The target was the calponin-homology (CH) domain of human spectrin beta chain, non-erythrocytic 2. The site comprised an exposed loop and the helical surfaces beside it, and the binder was an antibody Fv.

Target sequence: AVQKKTFTKWVNSHLARVTCRVGDLYSDLRDGRNLLRLLEVLSGEILPKPTKGRMRIHCLENVDKALQFLKEQKVHLENMGSHDIVDGNHRLTLGLVWTIILRFQ

Starting Fv: VH: QVQLVQSGAEVKKPGASVKVSCKAFGYTFTDYLMHWVRQAPGQGLEWVGWIRPDIGRARYAQKFQGRVTMTRDTSISTAYMELSRLRSDDTAVYYCARLLDRETQNLDSWGQGTMVTVSS VL: DIQMTQSPSSVSASVGDRVTIACQASQYISRFVNWYQQRPGKAPQLLIYKASNLQSGVPSRFSGSGSGTDFTLTINSLQPEDFATYYCQQGLSSRLTFGGGTKLEIK

Predicted complex (target, then binder):
Amino acid sequence: AVQKKTFTKWVNSHLARVTCRVGDLYSDLRDGRNLLRLLEVLSGEILPKPTKGRMRIHCLENVDKALQFLKEQKVHLENMGSHDIVDGNHRLTLGLVWTIILRFQ
Amino acid sequence: QVQLVQSGAEVKKPGASVKVSCKAFGYTFTDYLMHWVRQAPGQGLEWVGWIRPDIGRARYAQKFQGRVTMTRDTSISTAYMELSRLRSDDTAVYYCARLLDRETQNLDSWGQGTMVTVSS
Amino acid sequence: DIQMTQSPSSVSASVGDRVTIACQASQYISRFVNWYQQRPGKAPQLLIYKASNLQSGVPSRFSGSGSGTDFTLTINSLQPEDFATYYCQQGLSSRLTFGGGTKLEIK
């Protein structure tokens, strides 16, 4: 609960620069679009553009793009797949955000 | 109508540098990433890197990091790739190619290729 | 980096034949595969993007399929101009990687 609130504030402090906001960390990262935007803001890199559409396959593709970028940034993503994020797994979503904080803080 | 025209063949000695140019026609040069891909004789395609022409930011394959520099001149819609400290295994045809869509990462237009031969 | 493995490395076929070329990714890449044709002495040309979409101007005898790690390019009713080398390329990452190529030769 405290971690979720703290991580949400951290994420939003960076997303404000691109006029994006996360209300619920567990649901609003599921489509991968906010995740891709966050990573671009944090890294200054050019990531693949989000796949258009709202279906599960589109969400999985977007999260896959984000997770692949993190692997290329030498971020260790143990026991995590794109389906975990798209399904809103609380523990793995928090773990992902924590890993991002540690890498880009 | 989109066309990429590259500079001519080069013969170099080991240790030298080469700079290949790629002039773009028929589209807004600064709107698309430009990739460089090479092909050694009888071999497959190998990604070298990309440049974002509007700001000049470039990223390279790890194998080439420290030896390749990608630049551009937006006033003449031209991208450049410079490879230094050449070795015989750098002998290849070097292609520029436009990335059409960052969503799918497809290279829709390719230059004719520039043969770079490195021999002692 | 994501490795792309093509098979076979070469294939001999006759005009009119149906040919299938396979490409396997070292990890899940969804549908992010593009296919290129390279005729001898020429630059590669885009044939198919995102696994199954034909590039403008590409004949309908070409088709692509697959998702995940396993992808195929199929040529129905092979024509003389189709004798070339074919490459797959993953597009999940901006760090592009290509398959080793499949040379299609006339029998």
């Amino acid at each position: 609960a405290v971690q979720k609130k703290t991580f949400t504030k951290w994420v939003n402090s960076h997303l404000a620069r691109v006029t994006c906001r996360v209300g619920d960390l567990y649901s609003d990262l599921r489509d991968g679009r906010n995740l891709l935007r966050l990573l671009e803001v944090l890294s200054g890199e050019i990531l693949p553009k989000p796949t258009k559409g709202r279906m599960r396959i589109h969400c999985l593709e977007n999260v896959d793009k984000a997770l692949q970028f993190l692997k290329e940034q030498k971020v260790h993503l143990e026991n995590m797949g794109s389906h975990d994020i798209v399904d809103g797994n609380h523990r793995l979503t928090l773990g992902l955000v924590w890993t991002i904080i540690l890498r880009f803080q | 109508q989109v066309q990429l025209v590259q500079s001519g063949a080069e013969v170099k000695k080991p240790g030298a540098s080469v700079k290949v140019s790629c002039k773009a026609f028929g589209y807004t040069f600064t709107d698309y990433l430009m990739h460089w891909v090479r092909q050694a004789p009888g071999q497959g395609l190998e990604w070298v890197g990309w440049i974002r022409p509007d700001i000049g930011r470039a990223r390279y394959a790890q194998k080439f990091q420290g030896r390749v520099t990608m630049t551009r001149d937006t006033s003449i819609s031209t991208a450049y790739m410079e490879l230094s400290r050449l070795r015989s295994d750098d002998t290849a045809v070097y292609y520029c190619a436009r990335l059409l869509d960052r969503e799918t990462q497809n290279l829709d237009s390719w230059g004719q290729g520039t043969m770079v031969t490195v021999s002692s | 980096d994501i490795q792309m493995t093509q098979s076979p490395s070469s294939v001999s076929a006759s005009v009119g034949d149906r040919v299938t070329i396979a490409c396997q990714a070292s990890q899940y890449i969804s549908r992010f595969v593009n296919w290129y044709q390279q005729r001898p002495g020429k630059a590669p040309q885009l044939l198919i993007y995102k696994a199954s979409n034909l590039q403008s101007g590409v004949p309908s005898r070409f088709s692509g399929s697959g998702s995940g790690t396993d992808f195929t390019l199929t040529i129905n009713s092979l024509q003389p101009e189709d004798f070339a080398t074919y490459y797959c390329q993953q597009g999940l990452s901006s760090r592009l990687t290509f398959g080793g190529g499949t040379k299609l030769e006339i029998k």

All structures and outcomes below were predicted by a structural model and, though plausible, were never measured. Binder residues carry the prefix H: (heavy) or L: (light), and target residues carry none. Numbering is sequential along each chain, not an antibody scheme.

In the starting design, which served as the first lead, the heavy chain covered Glu40 and the loop from Gly44 to Lys52, with H:Trp50, H:Arg52 and H:Arg102 gathered around Ile46. The light chain lay along the helix bearing Glu61, Asp64, Lys65, Gln68 and Glu72.

## Mutant 1

H:Trp50→Tyr + L:Leu92→Gln left computed binding about the same and was not kept. The CDR-H2 tryptophan had rested on Ile46, and the CDR-L3 leucine on Asp64, Lys65 and Gln68; both replacements only grazed the target. H:Leu33 reached Ile46 and H:Glu103 hydrogen-bonded to Thr51, perhaps offsetting losses that included the H:Arg57 bond to Gly44 and the L:Lys50 salt bridge to Glu61.

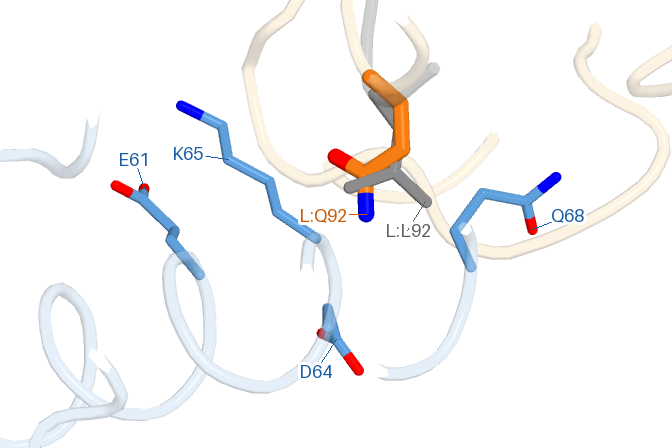
L:Leu92→Gln, with the old side chain in gray, the new one in orange, and target Glu61, Asp64, Lys65 and Gln68 in blue. Each close-up shows one of several predicted models, with close polar atoms joined by dashes; some don't hold up in repeat predictions, and the text doesn't count them.

## Mutant 2

With H:Arg59→Leu, computed binding went up, and this mutant became the current lead. The CDR-H2 arginine had lain against Glu45 and formed a salt bridge with it, whereas leucine hardly reached it. H:Arg102 also stopped packing against Lys49. These losses did not explain the gain, though an exposed salt bridge often contributes little because water competes for both charges.

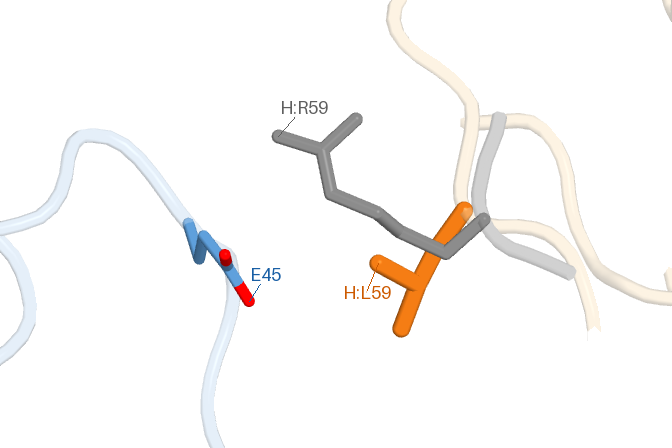
H:Arg59→Leu beside target Glu45.

## Mutant 3

H:Arg102→Trp scored far below the current lead. This CDR-H3 arginine had paired with Glu40, leaned on Ile46 and hydrogen-bonded to the Leu47 backbone, while its own backbone bonded to that of Lys49. With tryptophan, the Fv could not be placed reliably. A bulky neutral ring probably could not replace arginine's reach and charge.

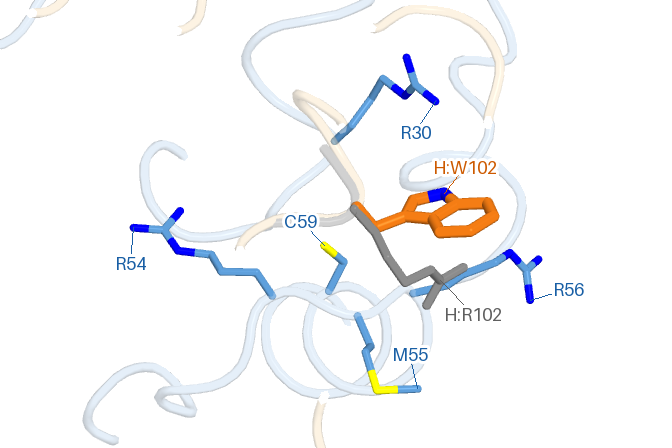
H:Arg102→Trp with target Arg30, Arg54, Met55, Arg56 and Cys59, the old binder overlaid on the new pose.

## Mutant 4

H:Arg102→Asp was expected to be a much weaker binder. No dependable complex emerged. In the lead's arrangement, aspartate would have been too short to reproduce the arginine's side-chain bonds and would have offered Glu40 a like charge.

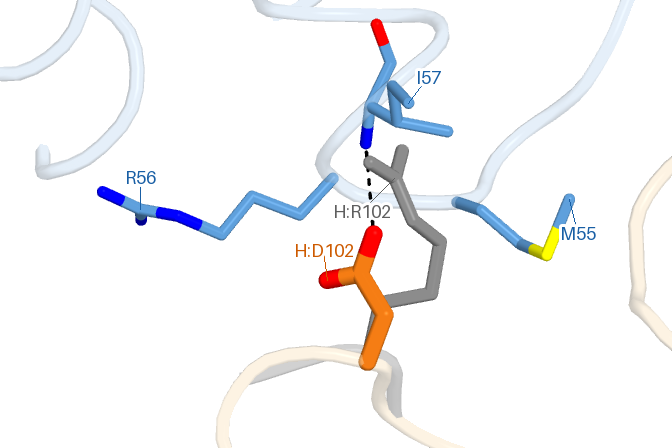
H:Arg102→Asp with target Met55, Arg56 and Ile57, the old binder overlaid on the new pose.

## Mutant 5

H:Ile55→Asp + H:Arg57→Lys sent computed binding sharply down, and the pose became uncertain. Within CDR-H2, H:Arg57 had hydrogen-bonded to the Gly44 backbone, while H:Ile55 had no lasting contact. Added negative charge may have suited the region around Glu45 poorly, but this mutant alone could not separate the swaps.

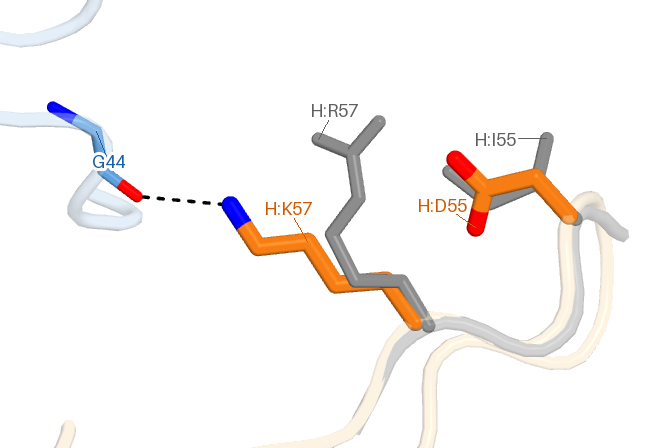
H:Ile55→Asp + H:Arg57→Lys with target Gly44, the old binder overlaid on the new pose.

## Mutant 6

The pair H:Arg57→His + H:Glu103→Val scored far below the current lead and gave no trustworthy pose. Histidine may have been too short to reach Gly44. H:Glu103 had rested against Thr51 and bonded to Lys65 through its own backbone, an arrangement that a branched valine could have distorted.

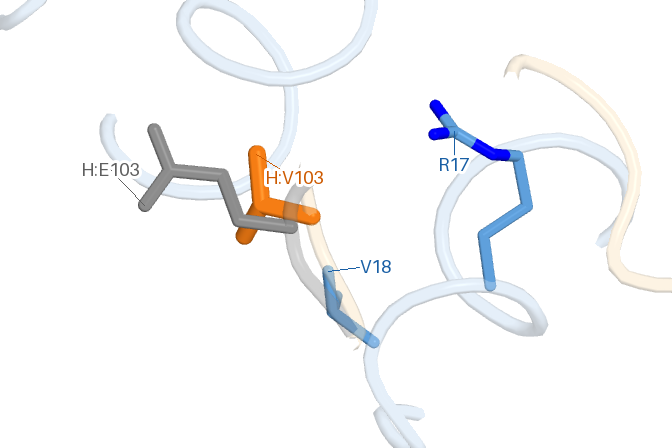
H:Glu103→Val with target Arg17 and Val18, the old binder overlaid on the new pose.

## Mutant 7

After H:Arg52→Ile + H:Arg102→Gln, computed binding went down steeply. Both arginines had flanked Ile46, and without them the Fv found no convincing position. Glutamine can donate hydrogen bonds but cannot form a salt bridge with Glu40, a plausible cause, although H:Ile52 may have contributed.

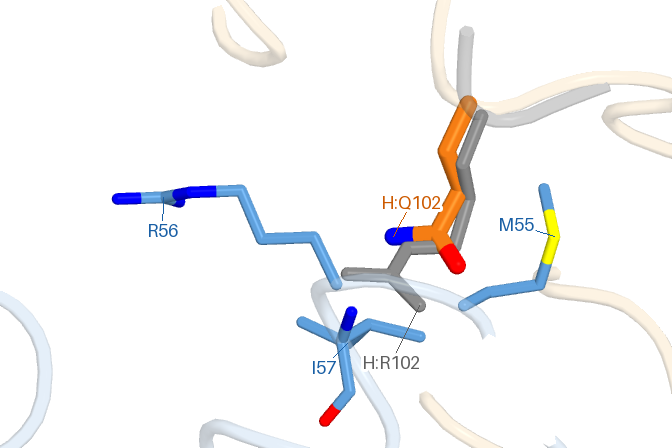
H:Arg102→Gln with target Met55, Arg56 and Ile57, the old binder overlaid on the new pose.

## Mutant 8

H:Arg52→Ile + L:Ser30→Asn was expected to be a far weaker binder. The swaps touched both halves of the interface: H:Arg52 had lain on Ile46, and L:Ser30 in CDR-L1 had hydrogen-bonded to Glu61 and packed against it. The new complex was too uncertain to show which mattered more.

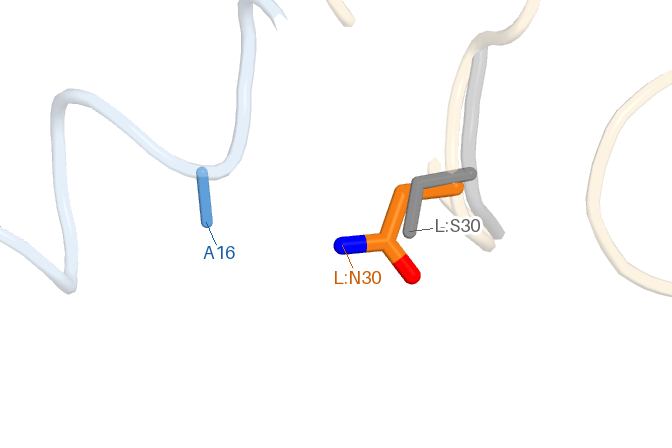
L:Ser30→Asn with target Ala16, the old binder overlaid on the new pose.

## Mutant 9

L:Ser30→Asn + L:Lys50→Thr scored below the current lead. Asparagine still touched Glu61 but hydrogen-bonded to Asp64 instead, and threonine gave up the CDR-L2 salt bridge to Glu61. H:Arg57 gained packing on Gly44 and Glu45 and a salt bridge to the latter. Depriving Glu61 of polar partners apparently cost more than these additions returned.

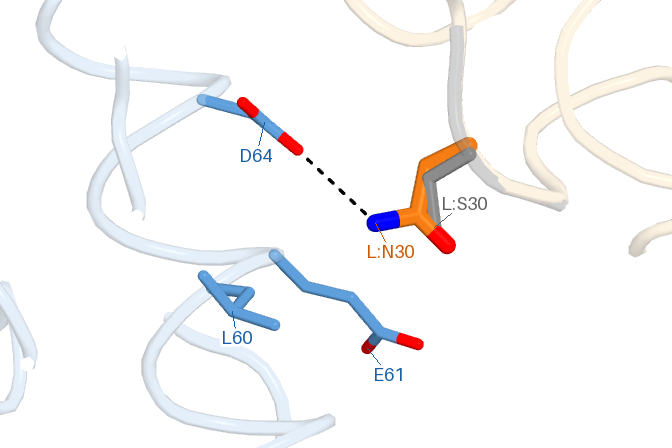
L:Ser30→Asn beside target Leu60, Glu61 and Asp64.

## Mutant 10

With L:Lys50→Asn + L:Ser93→Asn + L:Arg95→His, computed binding went far down, and the placement was unreliable. L:Lys50 had paired with Glu61, while L:Ser93 had hydrogen-bonded to Glu72 and L:Arg95 had brushed it. Removing positive charge opposite this acidic helix was a likely cause, though no swap was tested alone.

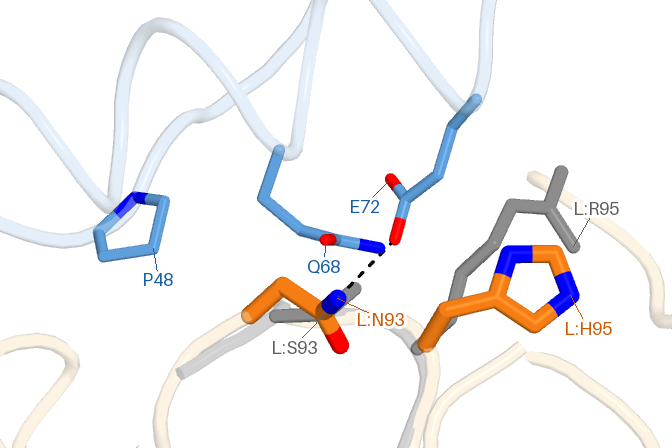
L:Ser93→Asn + L:Arg95→His with target Pro48, Gln68 and Glu72.

## Mutant 11

H:Leu59→Arg + L:Ser94→Thr scored above the current lead and replaced it. The restored arginine regained its packing and salt bridge with Glu45. In CDR-L3, serine had only skimmed Ile46 and Pro48, whereas threonine settled against Leu47 and Pro48.

This mutant differed from the start only by L:Thr94, yet outscored a lead that had already beaten the start. Threonine was therefore favorable in itself, probably because its extra methyl group met a nonpolar stretch of the loop.

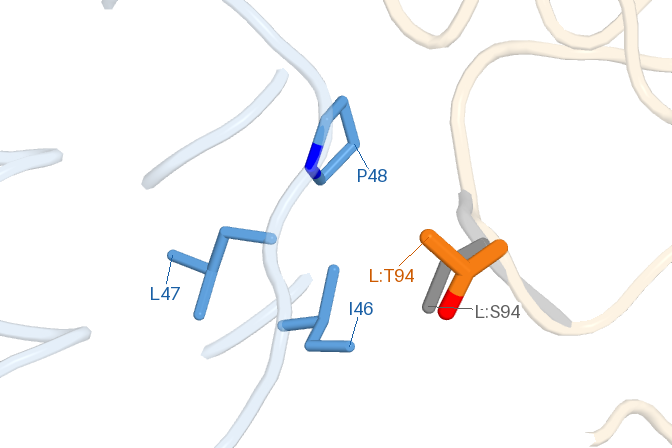
L:Ser94→Thr beside target Ile46, Leu47 and Pro48.

## Mutant 12

H:Asp54→Ala + H:Ala58→Thr + H:Asp101→Ser scored about level with the current lead, which stayed in place. None of these positions engaged the target consistently, before or after. Elsewhere, H:Arg57 gained packing on Ile46 as H:Arg102 lost it, and L:Ser30 lost its hydrogen bond to Glu61.

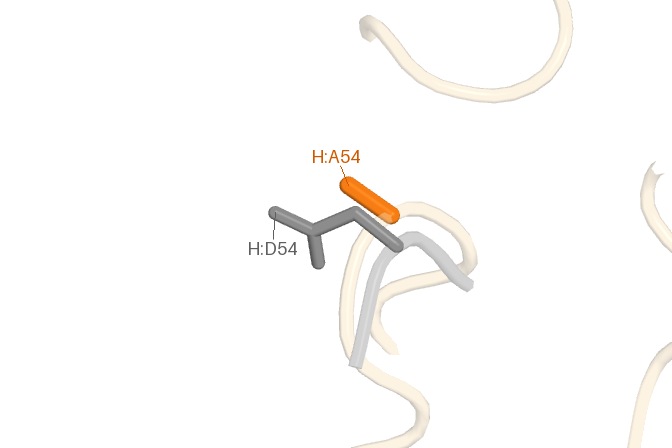
H:Asp54→Ala, with no target residue near enough to draw.

## Mutant 13

H:Tyr32→His + H:Arg57→Lys + H:Asp101→Ser was expected to be a stronger binder and became the current lead. Lysine kept the hydrogen bond to the Gly44 backbone and added packing against Ile46. Positions H:32 in CDR-H1 and H:101 in CDR-H3 had no stable target contact in either form, but that did not establish lysine as the cause. Its acceptance here did suggest that H:Ile55→Asp had been the main problem in mutant 5.

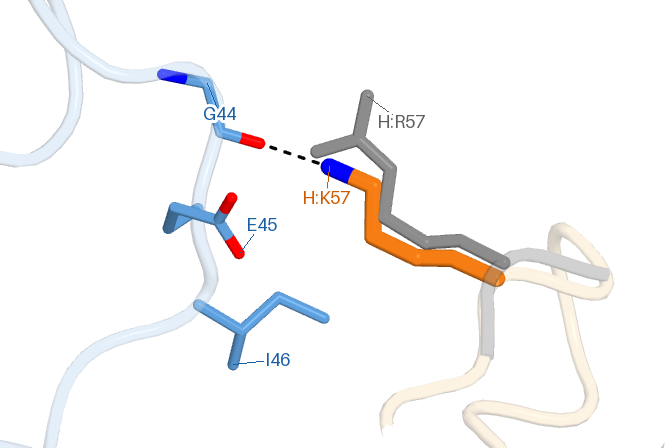
H:Arg57→Lys beside target Gly44, Glu45 and Ile46.

## Mutant 14

H:Lys57→Arg + H:Gln105→Trp + L:Thr94→Ser drove computed binding far down. Tryptophan pressed on Pro48, which glutamine had scarcely touched, while L:Ser94 let go of that proline. Arginine held Gly44 but not Ile46, and H:Glu103 lost a hydrogen bond it had made to the Lys52 backbone. The large ring may have displaced CDR-H3, compounding the loss of the favorable threonine.

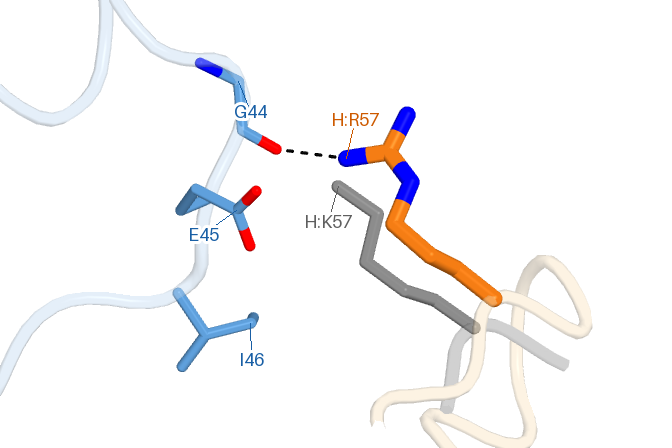
H:Lys57→Arg beside target Gly44, Glu45 and Ile46.

## Mutant 15

For H:Lys57→Arg + H:Ser101→Asp, computed binding was essentially unchanged, and the current lead was retained. Arginine again kept the Gly44 bond without packing on Ile46, and H:Asp101 stayed off the target. The H:Glu103 bond to Lys52 and the L:Tyr28 contact with Asp64 disappeared at little apparent cost.

Of the swaps from mutant 13, only H:His32 remained, making it the likeliest source of that gain. Its contacts offered no explanation, so any effect was presumably indirect.

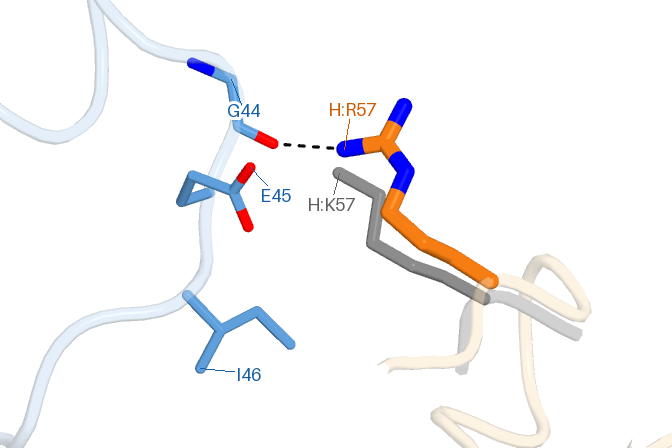
H:Lys57→Arg with target Gly44, Glu45 and Ile46.

## Mutant 16

H:Asp54→Ala + H:Ala58→Thr scored on a par with the current lead and was not carried forward. As in mutant 12, neither position made lasting contact. H:Lys57 picked up packing on Glu45, and L:Thr94 on Leu47, without evident benefit.

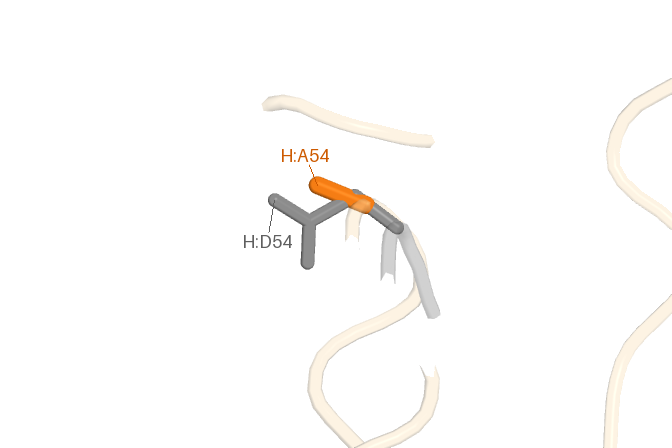
H:Asp54→Ala, with no target residue within drawing range.

## Mutant 17

The combination H:Gln105→Trp + L:Arg31→Lys + L:Thr94→Ser was expected to be a much weaker binder. Tryptophan again met Pro48 as serine withdrew. Despite keeping its charge, L:Lys31 lost the salt bridge to Glu61, perhaps for lack of reach.

H:Lys57 gained a salt bridge to Glu45, but H:Arg102 lost its backbone bond to Lys49, and H:Glu103 parted from Thr51 and Lys52. This fitted the idea that the swaps shared with mutant 14 disturbed CDR-H3.

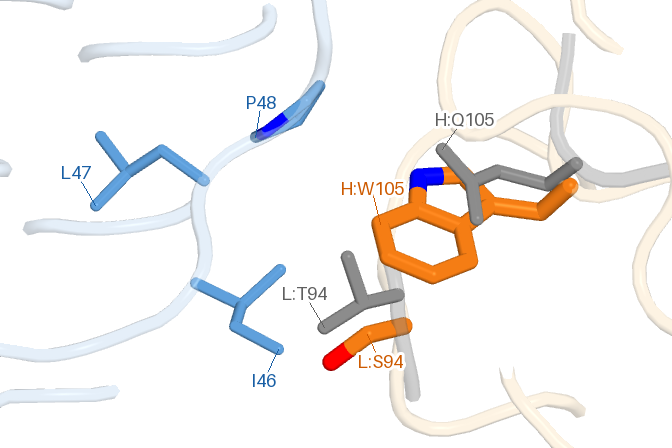
H:Gln105→Trp + L:Thr94→Ser beside target Ile46, Leu47 and Pro48.

## Mutant 18

H:Lys57→Arg + H:Thr104→Tyr + L:Leu92→Met scored far below the current lead. Methionine covered Asp64, Lys65 and Gln68 as leucine had, and neither residue at H:104 held the target. Packing was lost between H:57 and Ile46 and between L:Arg95 and Glu72, while H:Glu103 gained Lys49 and L:Thr94 gained Leu47. These modest shifts did not explain so large a drop. Since H:Arg57 was tolerated in mutant 15, suspicion fell on the other swaps.

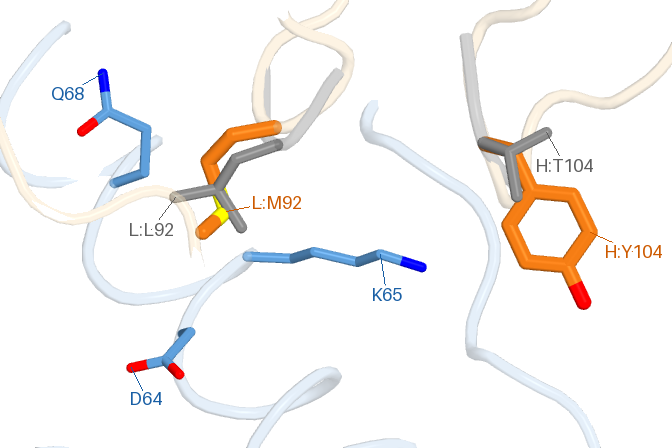
H:Thr104→Tyr + L:Leu92→Met with target Asp64, Lys65 and Gln68.

## Mutant 19

With H:Arg102→Ile + L:Ser30→Asn + L:Phe32→Tyr, computed binding went down by a wide margin. Isoleucine lay against Ile46, Leu47 and Pro48 but lacked the Glu40 salt bridge and the hydrogen bonds to the loop backbone. Asparagine turned from Glu61 to Asp64. Tyrosine also left Glu61, staying on Lys65 and hydrogen-bonding to it and Thr51.

H:Leu33 replaced H:Trp50 on Ile46, H:Lys57 released Gly44, and H:Glu103 came close to the like-charged Glu61. The new contacts apparently could not compensate for the disrupted polar network.

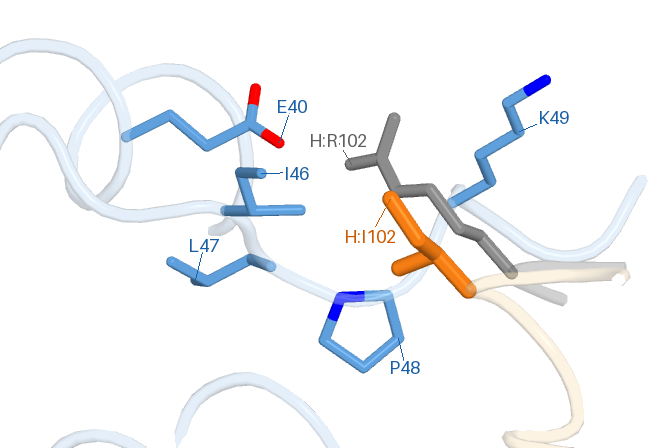
H:Arg102→Ile beside target Glu40, Ile46, Leu47, Pro48 and Lys49.

## The resulting design

Mutant 13 was the best overall, scoring far above the start with a confidently predicted interface. It carried H:Tyr32→His + H:Arg57→Lys + H:Asp101→Ser + L:Ser94→Thr.

Final Fv: VH: QVQLVQSGAEVKKPGASVKVSCKAFGYTFTDHLMHWVRQAPGQGLEWVGWIRPDIGKARYAQKFQGRVTMTRDTSISTAYMELSRLRSDDTAVYYCARLLSRETQNLDSWGQGTMVTVSS VL: DIQMTQSPSSVSASVGDRVTIACQASQYISRFVNWYQQRPGKAPQLLIYKASNLQSGVPSRFSGSGSGTDFTLTINSLQPEDFATYYCQQGLSTRLTFGGGTKLEIK

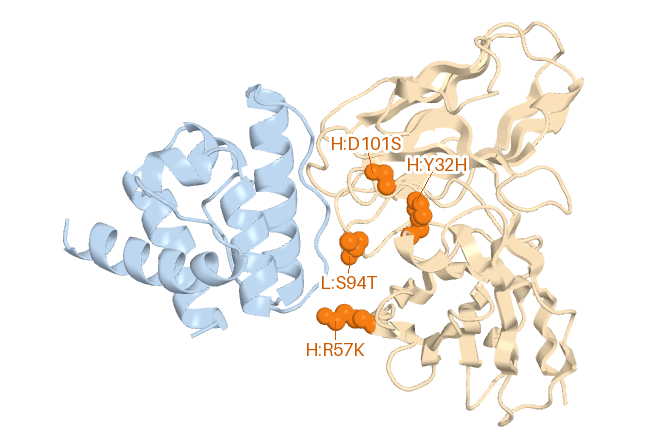
The final complex, with the target in pale blue, the binder in pale orange and side chains that differ from the start as orange spheres.

## What the target wanted

At the loop, the predictions favored arginine at H:102, which could pair with Glu40 while bonding to the target backbone. Every mutant that replaced it fared far worse, including both single swaps. Around it, the best design enclosed Ile46 with H:Trp50 and H:Arg52, reached Gly44 with a long basic residue at H:57, and set H:Glu103 against Thr51. Threonine at L:94, next to Pro48, was the best-supported improvement, with less direct evidence for histidine at H:32.

Along the helix, the predictions favored basic groups and a small hydrogen-bond donor around Glu61, supplied by L:Arg31, L:Lys50 and L:Ser30. L:Phe32 and L:Leu92 provided nonpolar packing, while L:Ser93 and L:Arg95 met Glu72. These preferences were inferred from combined swaps.

The H:59 salt bridge was dispensable, and H:54, H:58 and H:101 tolerated the changes tried. Beyond replacing H:Arg102, the predictions argued against stripping Glu61 of its partners. More tentatively, they disfavored isoleucine at H:52, an acid at H:55, and bulky aromatics at H:104 or H:105.